User: The binder covers a mostly helical surface of the bacterial lichenan-specific phosphotransferase enzyme IIA component, where hydrophobic side chains lie among charged and polar ones.

Target: MSVEEISFQIILYGGNARTLAMEAMKHAKASEFELAEQKIEEANEEMSKAHRYQTDLIQGEIRGEEVELRLLLIHAQDHLMNAITVIDLAQEVIELHKKINLSKGDYYVKS

Starting minibinder: DPELDRARRRFEEKRRRYERLKAAAEGGGDGEAAYRAARAFSEAARDVVQVLLKIFSEARKAGDRELLRESRRLLLETLAIHEQVRQFIAHPN

Here is the predicted structure of the unmutated complex.
């Protein structure tokens, strides 16, 4: 798989992972915590796909294959880094909303 | 390529619906409908990208420079559109 093909795949999966993490935070804000966790799982699955393509790129470079630095590859790295960061923060935001909701719902919350 | 034709027809259908409902939401209409239409359009754009990636890979292996160039152009265009609709999904307000 060429560096260009890898770059397109990272953009696709990394971008989707970031969006899923943002949707998870929307669900958490609405106290829909099961849906929020489902979105995080989906984001992590998409992130795993993006990471696998990134690993292919790194392994190719280790074998001595030239990796031409192009704007498309840089854009792909931006998507990868953004997705990682947003997923990490989304998980913290979900936990915060769970704690807020628990303190508000002491009289009505079950399990 | 019938797979690409099907994916592009679905893409255009979802695009028109999304644009119509987004415009209505900006004018005070149903924001949830625009959000759902954006998700459907995003999925259709993703499907087009995946079909184009198959075509791109085949063109590279076959040494078909014209198809490679054309599929690359379409990939870049479709990914840009996909990114725009993903930003709307992430920030619907």
């Amino acid at each position: 798989m060429s560096v260009e093909e890898i770059s397109f795949q990272i953009i696709l999966y990394g971008g989707n992972a970031r969006t899923l993490a943002m949707e998870a935070m929307k669900h958490a804000k609405a106290s829909e915590f099961e849906l929020a966790e489902q979105k995080i799982e989906e984001a992590n699955e998409e992130m795993s796909k993006a990471h696998r393509y990134q690993t292919d790129l790194i392994q190719g470079e280790i074998r001595g294959e030239e990796v031409e630095l192009r704007l498309l590859l840089i854009h792909a790295q931006d998507h990868l880094m953004n997705a990682i960061t947003v997923i990490d923060l989304a998980q913290e935001v979900i936990e915060l909303h769970k704690k807020i909701n628990l303190s508000k719902g002491d009289y009505y919350v079950k399990s | 390529d019938p797979e690409l034709d099907r994916a592009r027809r679905r893409f255009e259908e979802k695009r028109r619906r999304y644009e119509r409902l987004k415009a209505a939401a900006e004018g005070g209409g149903d924001g949830e409908a625009a959000y759902r239409a954006a998700r459907a359009f995003s999925e259709a754009a993703r499907d087009v990208v995946q079909v184009l990636l198959k075509i791109f890979s085949e063109a590279r292996k076959a040494g078909d420079r014209e198809l490679l160039r054309e599929s690359r152009r379409l990939l870049l265009e479709t990914l840009a559109i996909h990114e725009q609709v993903r930003q709307f999904i992430a920030h619907p307000n």

How do they meet?

Model: Binder helices 2 and 3 lie across the target's F8, I11 and L12, reaching its E4 and E5 at one end and E23 and K26 at the other. All structures and outcomes here are computed predictions, untested by experiment.

User: What does Y35R, in helix 2, do in the first round?

Model: It is predicted to weaken binding. Tyrosine hydrogen-bonds to target E23 and rests against K26. Arginine loses that bond and only grazes K26, whose positive charge may repel it.

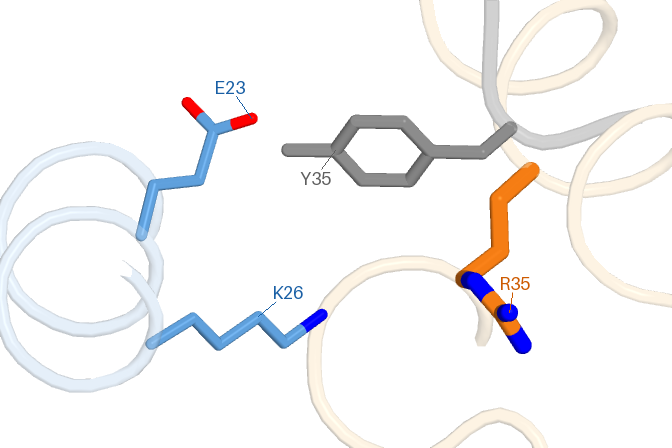
Y35R near target E23 and K26, with the old side chain gray, the new one orange and target residues blue. Here and below, any dashes link polar atoms that lie close in one sampled model; the text follows the consensus of the predictions, so the two can differ.

User: And L79E, in helix 3?

Model: Predicted binding is stronger, making this the current lead. Leucine touches target F8 and I11, while glutamate keeps only I11. Binder S57 and R86 also lose hydrogen bonds, so the contacts don't explain the gain.

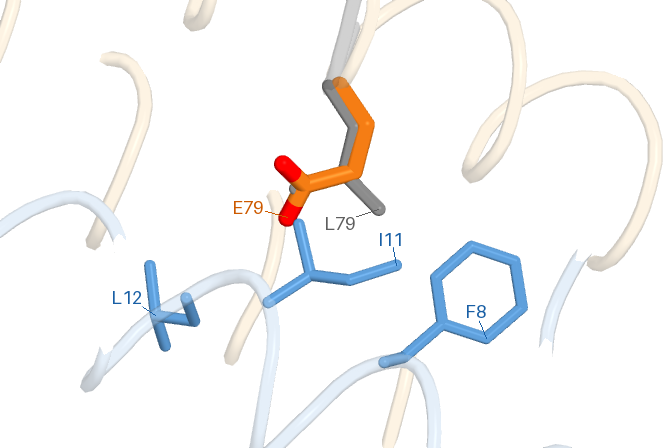
L79E beside target F8, I11 and L12.

User: What about F56K, in helix 2?

Model: It is predicted to diminish binding sharply. Lysine keeps phenylalanine's contacts with target E4 and E5 and adds salt bridges to both. Exposed charge pairs may be a poor substitute for a broad, rigid ring.

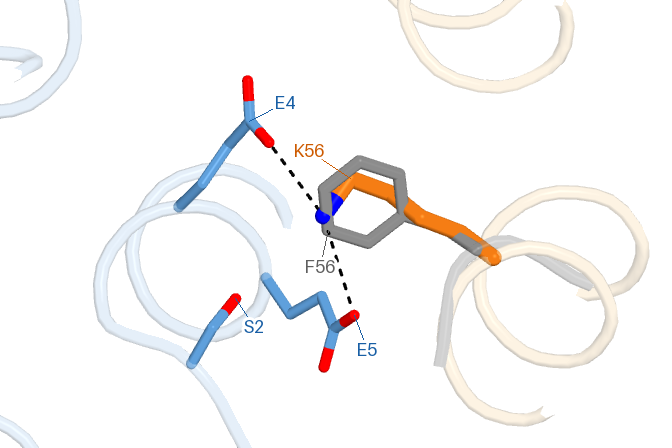
F56K with target S2, E4 and E5.

User: How does E83T fare in helix 3?

Model: Predicted binding is weaker. Both side chains just brush target H79, and binder R86 gains hydrogen bonds to target L12 and N16. The contacts don't account for the decline, though the lost charge might.

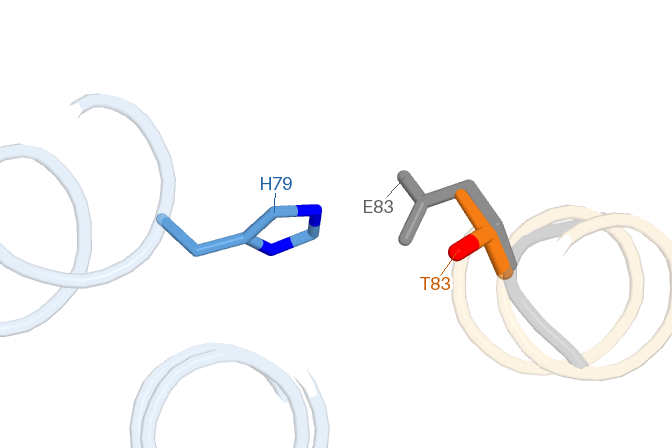
E83T next to target H79.

User: And I89K, late in helix 3?

Model: That mutation is predicted to be very harmful. Isoleucine sits against target T19 and E23, whereas lysine cannot be placed reliably. A compact hydrophobic side chain probably suits this spot better.

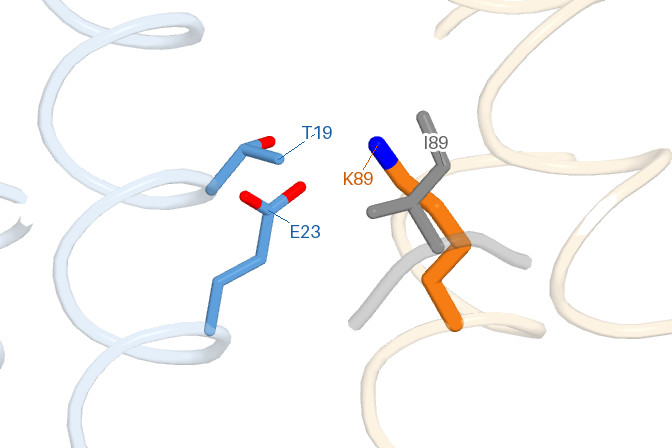
I89K near target T19 and E23.

User: What happens with L53M, in helix 2?

Model: It is predicted to weaken binding. Methionine keeps leucine's contacts with target F8 and Q9 and also reaches L12, but its flexibility may cost more than that reach returns.

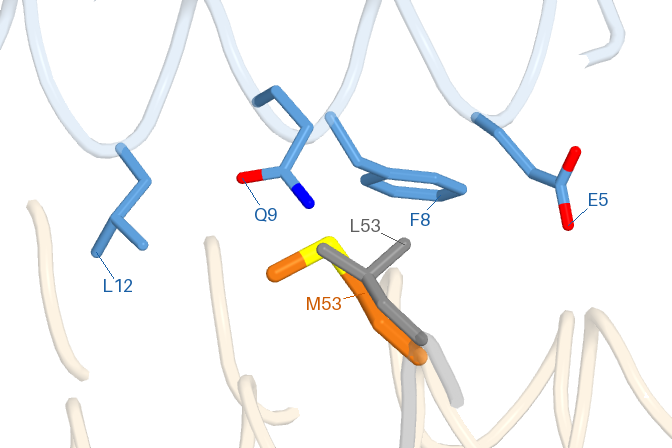
L53M among target E5, F8, Q9 and L12.

User: What about P92F, in the binder's terminal loop?

Model: It is predicted to boost binding and joins L79E in the current lead. Proline has no lasting target contact. Phenylalanine lies against target K26, plausibly using the hydrocarbon part of that lysine as a packing surface.

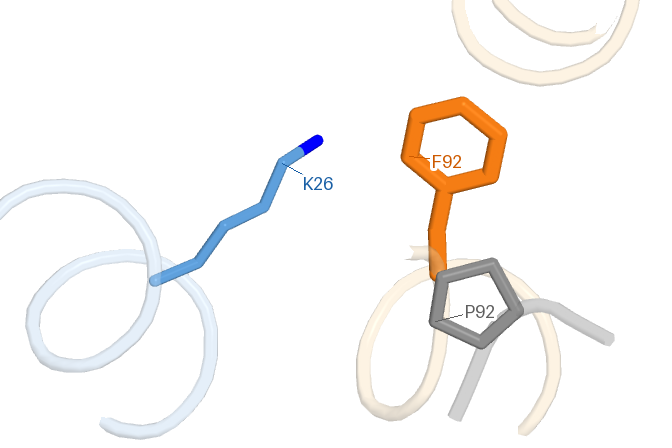
P92F beside target K26.

User: What if E79L restores the original leucine?

Model: Predicted binding is weaker, so glutamate stays. Leucine adds target F8 to the I11 contact, and binder R86 regains target T19 and its hydrogen bond to the G15 backbone. Again, the contacts don't explain the preference.

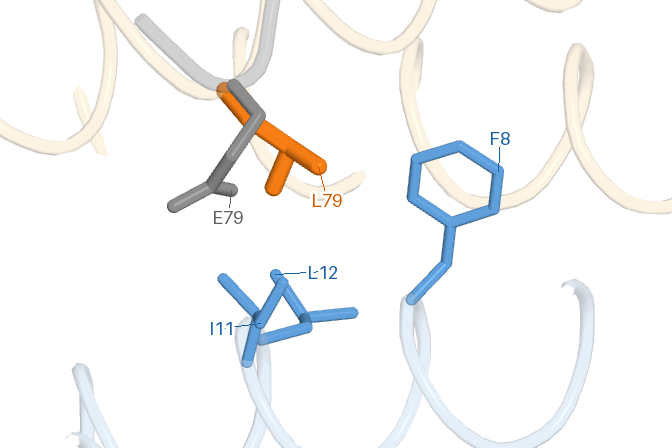
E79L with target F8, I11 and L12.

User: And E79L combined with R46A and L53I in helix 2?

Model: Together they are predicted to strengthen binding, and all three enter the current lead. Alanine gives up arginine's salt bridge to target E46 and most contact with L12, but removes a positive charge near target K49. Isoleucine retains target F8 and Q9, and leucine spans F8, I11 and L12.

Binder H82 now engages target L12 and N16, and binder F56 reaches F8, while binder L76 and F92 loosen their contacts. Less repulsion or a better fit could contribute, but no single mutation can take the credit.

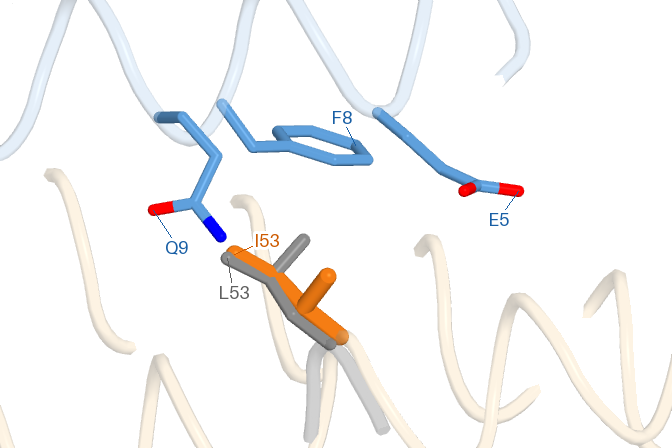
L53I near target E5, F8 and Q9.

User: How about F56I, L76F and F92W in one round?

Model: Predicted binding is much weaker. Isoleucine only skims target E4, E5 and F8, which phenylalanine covers. In helix 3, F76 settles against target F8 and L72, while the loop's W92 backbone hydrogen-bonds to target K26. Binder H82 loses both its partners. Removing the ring at 56 may matter, as F56K suggests, but that effect isn't isolated here.

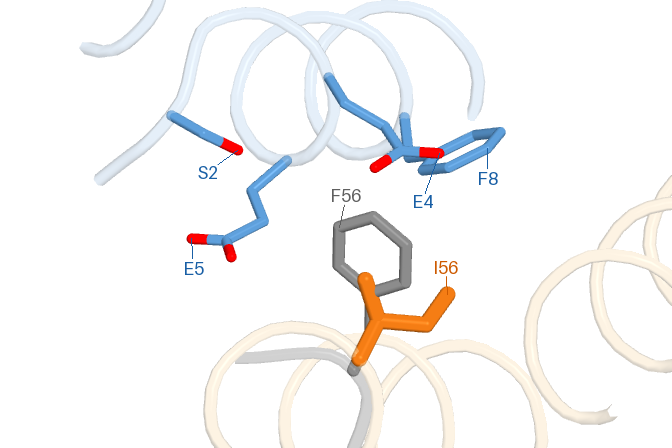
F56I with target S2, E4, E5 and F8.

User: What does R60V do in helix 2?

Model: It is predicted to be harmful. Arginine reaches target S2, while valine, probably too short, makes no stable contact. Binder H82 also slips off target L12.

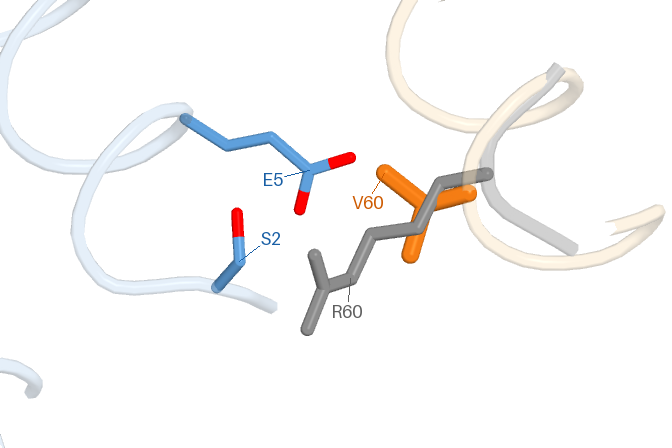
R60V near target S2 and E5.

User: And E83I?

Model: It is predicted to weaken binding greatly. Glutamate lightly touches target H75 and H79. Isoleucine presses against H79, and binder R86 loses its hydrogen bond to target G15. A hydrophobic group may suit these polar histidines poorly.

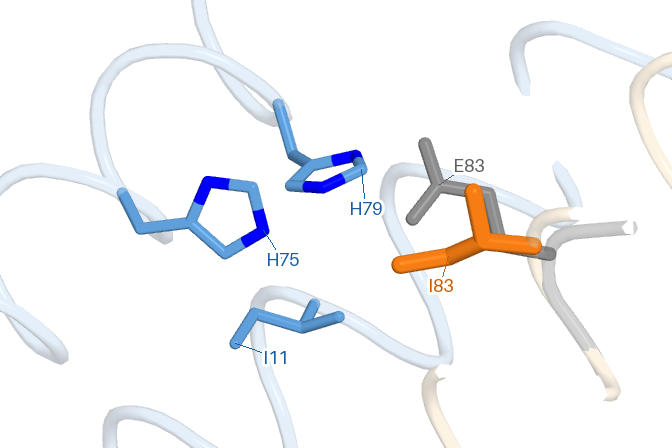
E83I beside target I11, H75 and H79.

User: What about N93E, at the binder's tip?

Model: It is predicted to be harmless but no help, so the current lead stands. Neither side chain keeps steady contact with the target, which probably explains the tolerance.

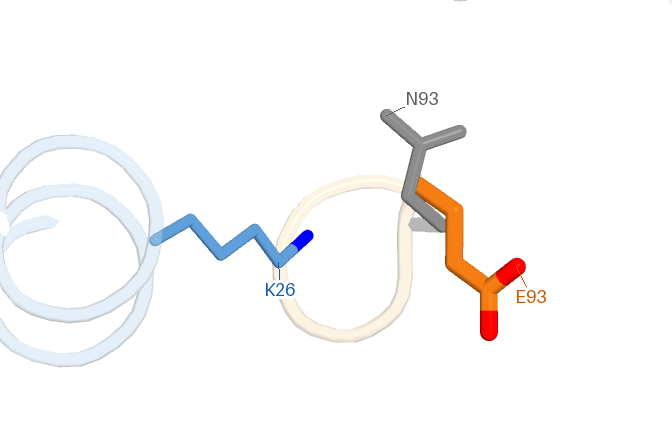
N93E with target K26.

User: How does L79A compare?

Model: Predicted binding is about the same, and leucine stays. Alanine gives up target F8, I11 and L12, and binder F56 and H82 lose contacts too. In possible compensation, binder L76 meets target F8 and binder E83 hydrogen-bonds to target H75. As with glutamate here, leucine's packing seems dispensable.

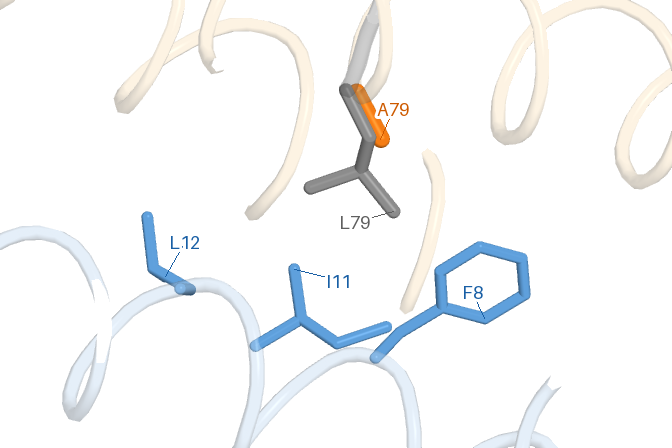
L79A near target F8, I11 and L12.

User: And R72E, reversing a charge in helix 3?

Model: It is predicted to leave binding essentially unchanged and isn't carried forward. Arginine's salt bridge to target E4 gives way to glancing contacts with E4 and F8, suggesting that the bridge contributes little.

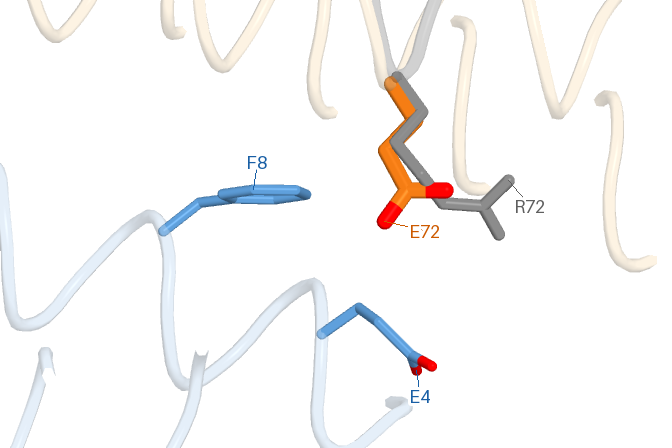
R72E beside target E4 and F8.

User: What about E83K?

Model: It is predicted to diminish binding. Lysine loses even glutamate's light contact with target H75 and H79. Since threonine and isoleucine also fare worse, a negative charge may be preferred near these histidines.

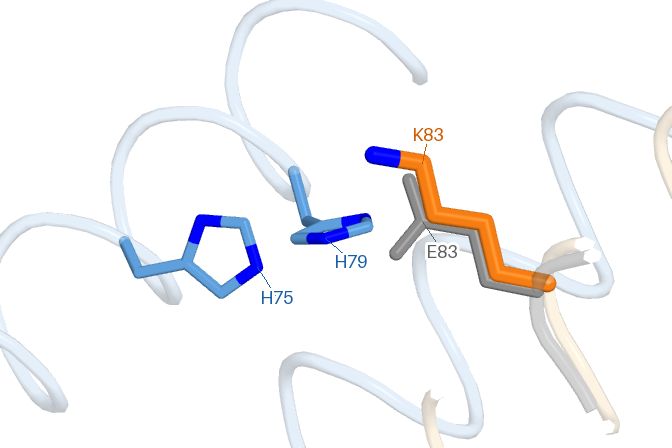
E83K with target H75 and H79.

User: What does Q50L do in helix 2?

Model: Predicted binding is weaker. Leucine still rests on target L12 but cannot make glutamine's hydrogen bonds to Q9 and Y13, the likely cost. Binder H82 also loses contact with L12.

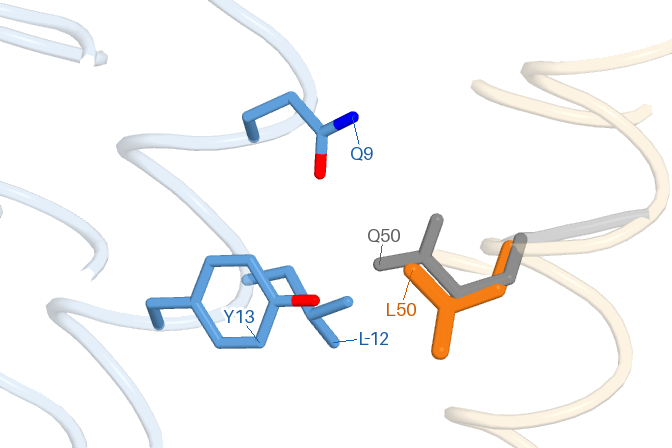
Q50L among target Q9, L12 and Y13.

User: And H82Y, in helix 3?

Model: This mutation is predicted to be severely harmful. Both rings touch target L12 and hydrogen-bond to N16, but binder R86 loses its hydrogen bond to target T19. The larger ring may disturb its neighbors, though the contacts hardly explain so large a drop.

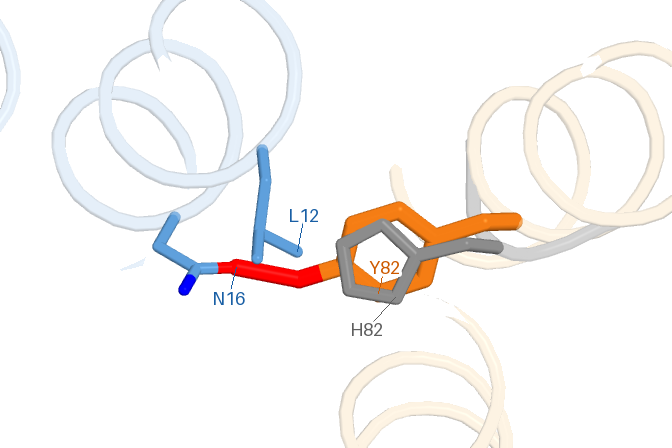
H82Y beside target L12 and N16.

User: How about R39W, in helix 2?

Model: It is predicted to weaken binding. Tryptophan lies against target T19 and E23 and removes a like charge near target K39, but forfeits arginine's salt bridge to E23. That bridge appears to be worth more.

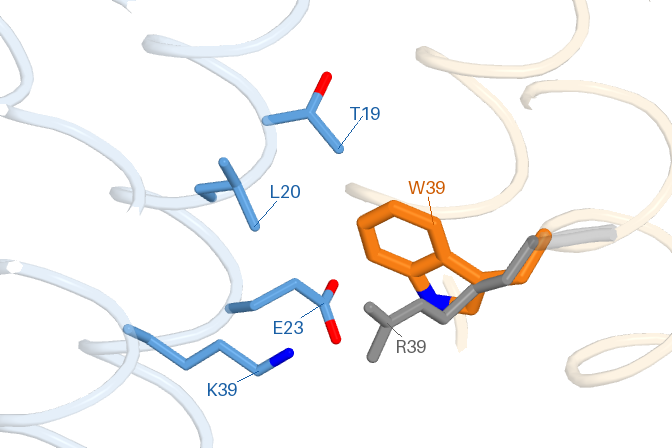
R39W near target T19, L20, E23 and K39.

User: Which design comes out best?

Model: The one carrying R46A, L53I and P92F, with leucine back at 79. Its predicted binding is far stronger than the starting design's, and its interface is modelled with confidence.

Final sequence: DPELDRARRRFEEKRRRYERLKAAAEGGGDGEAAYRAARAFSEAAADVVQVLIKIFSEARKAGDRELLRESRRLLLETLAIHEQVRQFIAHFN

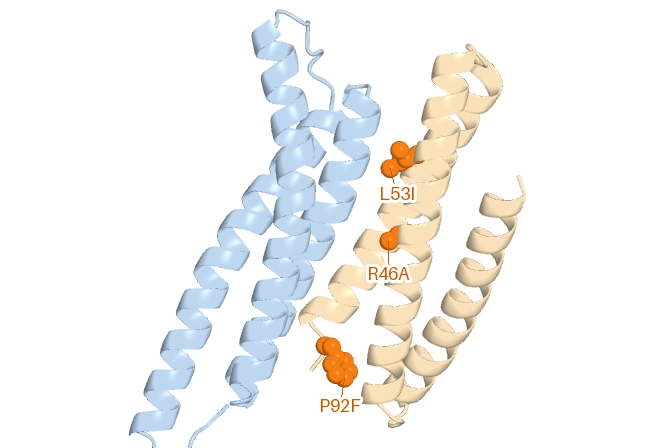
The final complex, with the target pale blue, the binder pale orange and side chains that differ from the start as orange spheres.

User: What does this target want from a binder?

Model: The predictions favor hydrophobic cover over target F8 and L12, supplied by binder V49, I53, L75 and the aromatic F56. Toward the other end, they favor hydrophobic I89 against target T19 and E23, and phenylalanine at 92 near target K26. Binder A46 and I53 are supported only as part of a combination.

Around that cover, the favored polar pairings are binder Y35 and R39 with target E23, Q50 with target Q9 and Y13, and H82 with target N16. Long R60 reaches target S2, acidic E83 sits near the target's histidines, and R86, never varied, hydrogen-bonds to target G15 and T19. Binder positions 72, 79 and 93 look more tolerant.

The predictions argue against lysine at 56 or 89, arginine at 35, methionine at 53, tyrosine at 82, and hydrophobic replacements at 39, 50, 60 or 83, even when the new side chain adds contacts.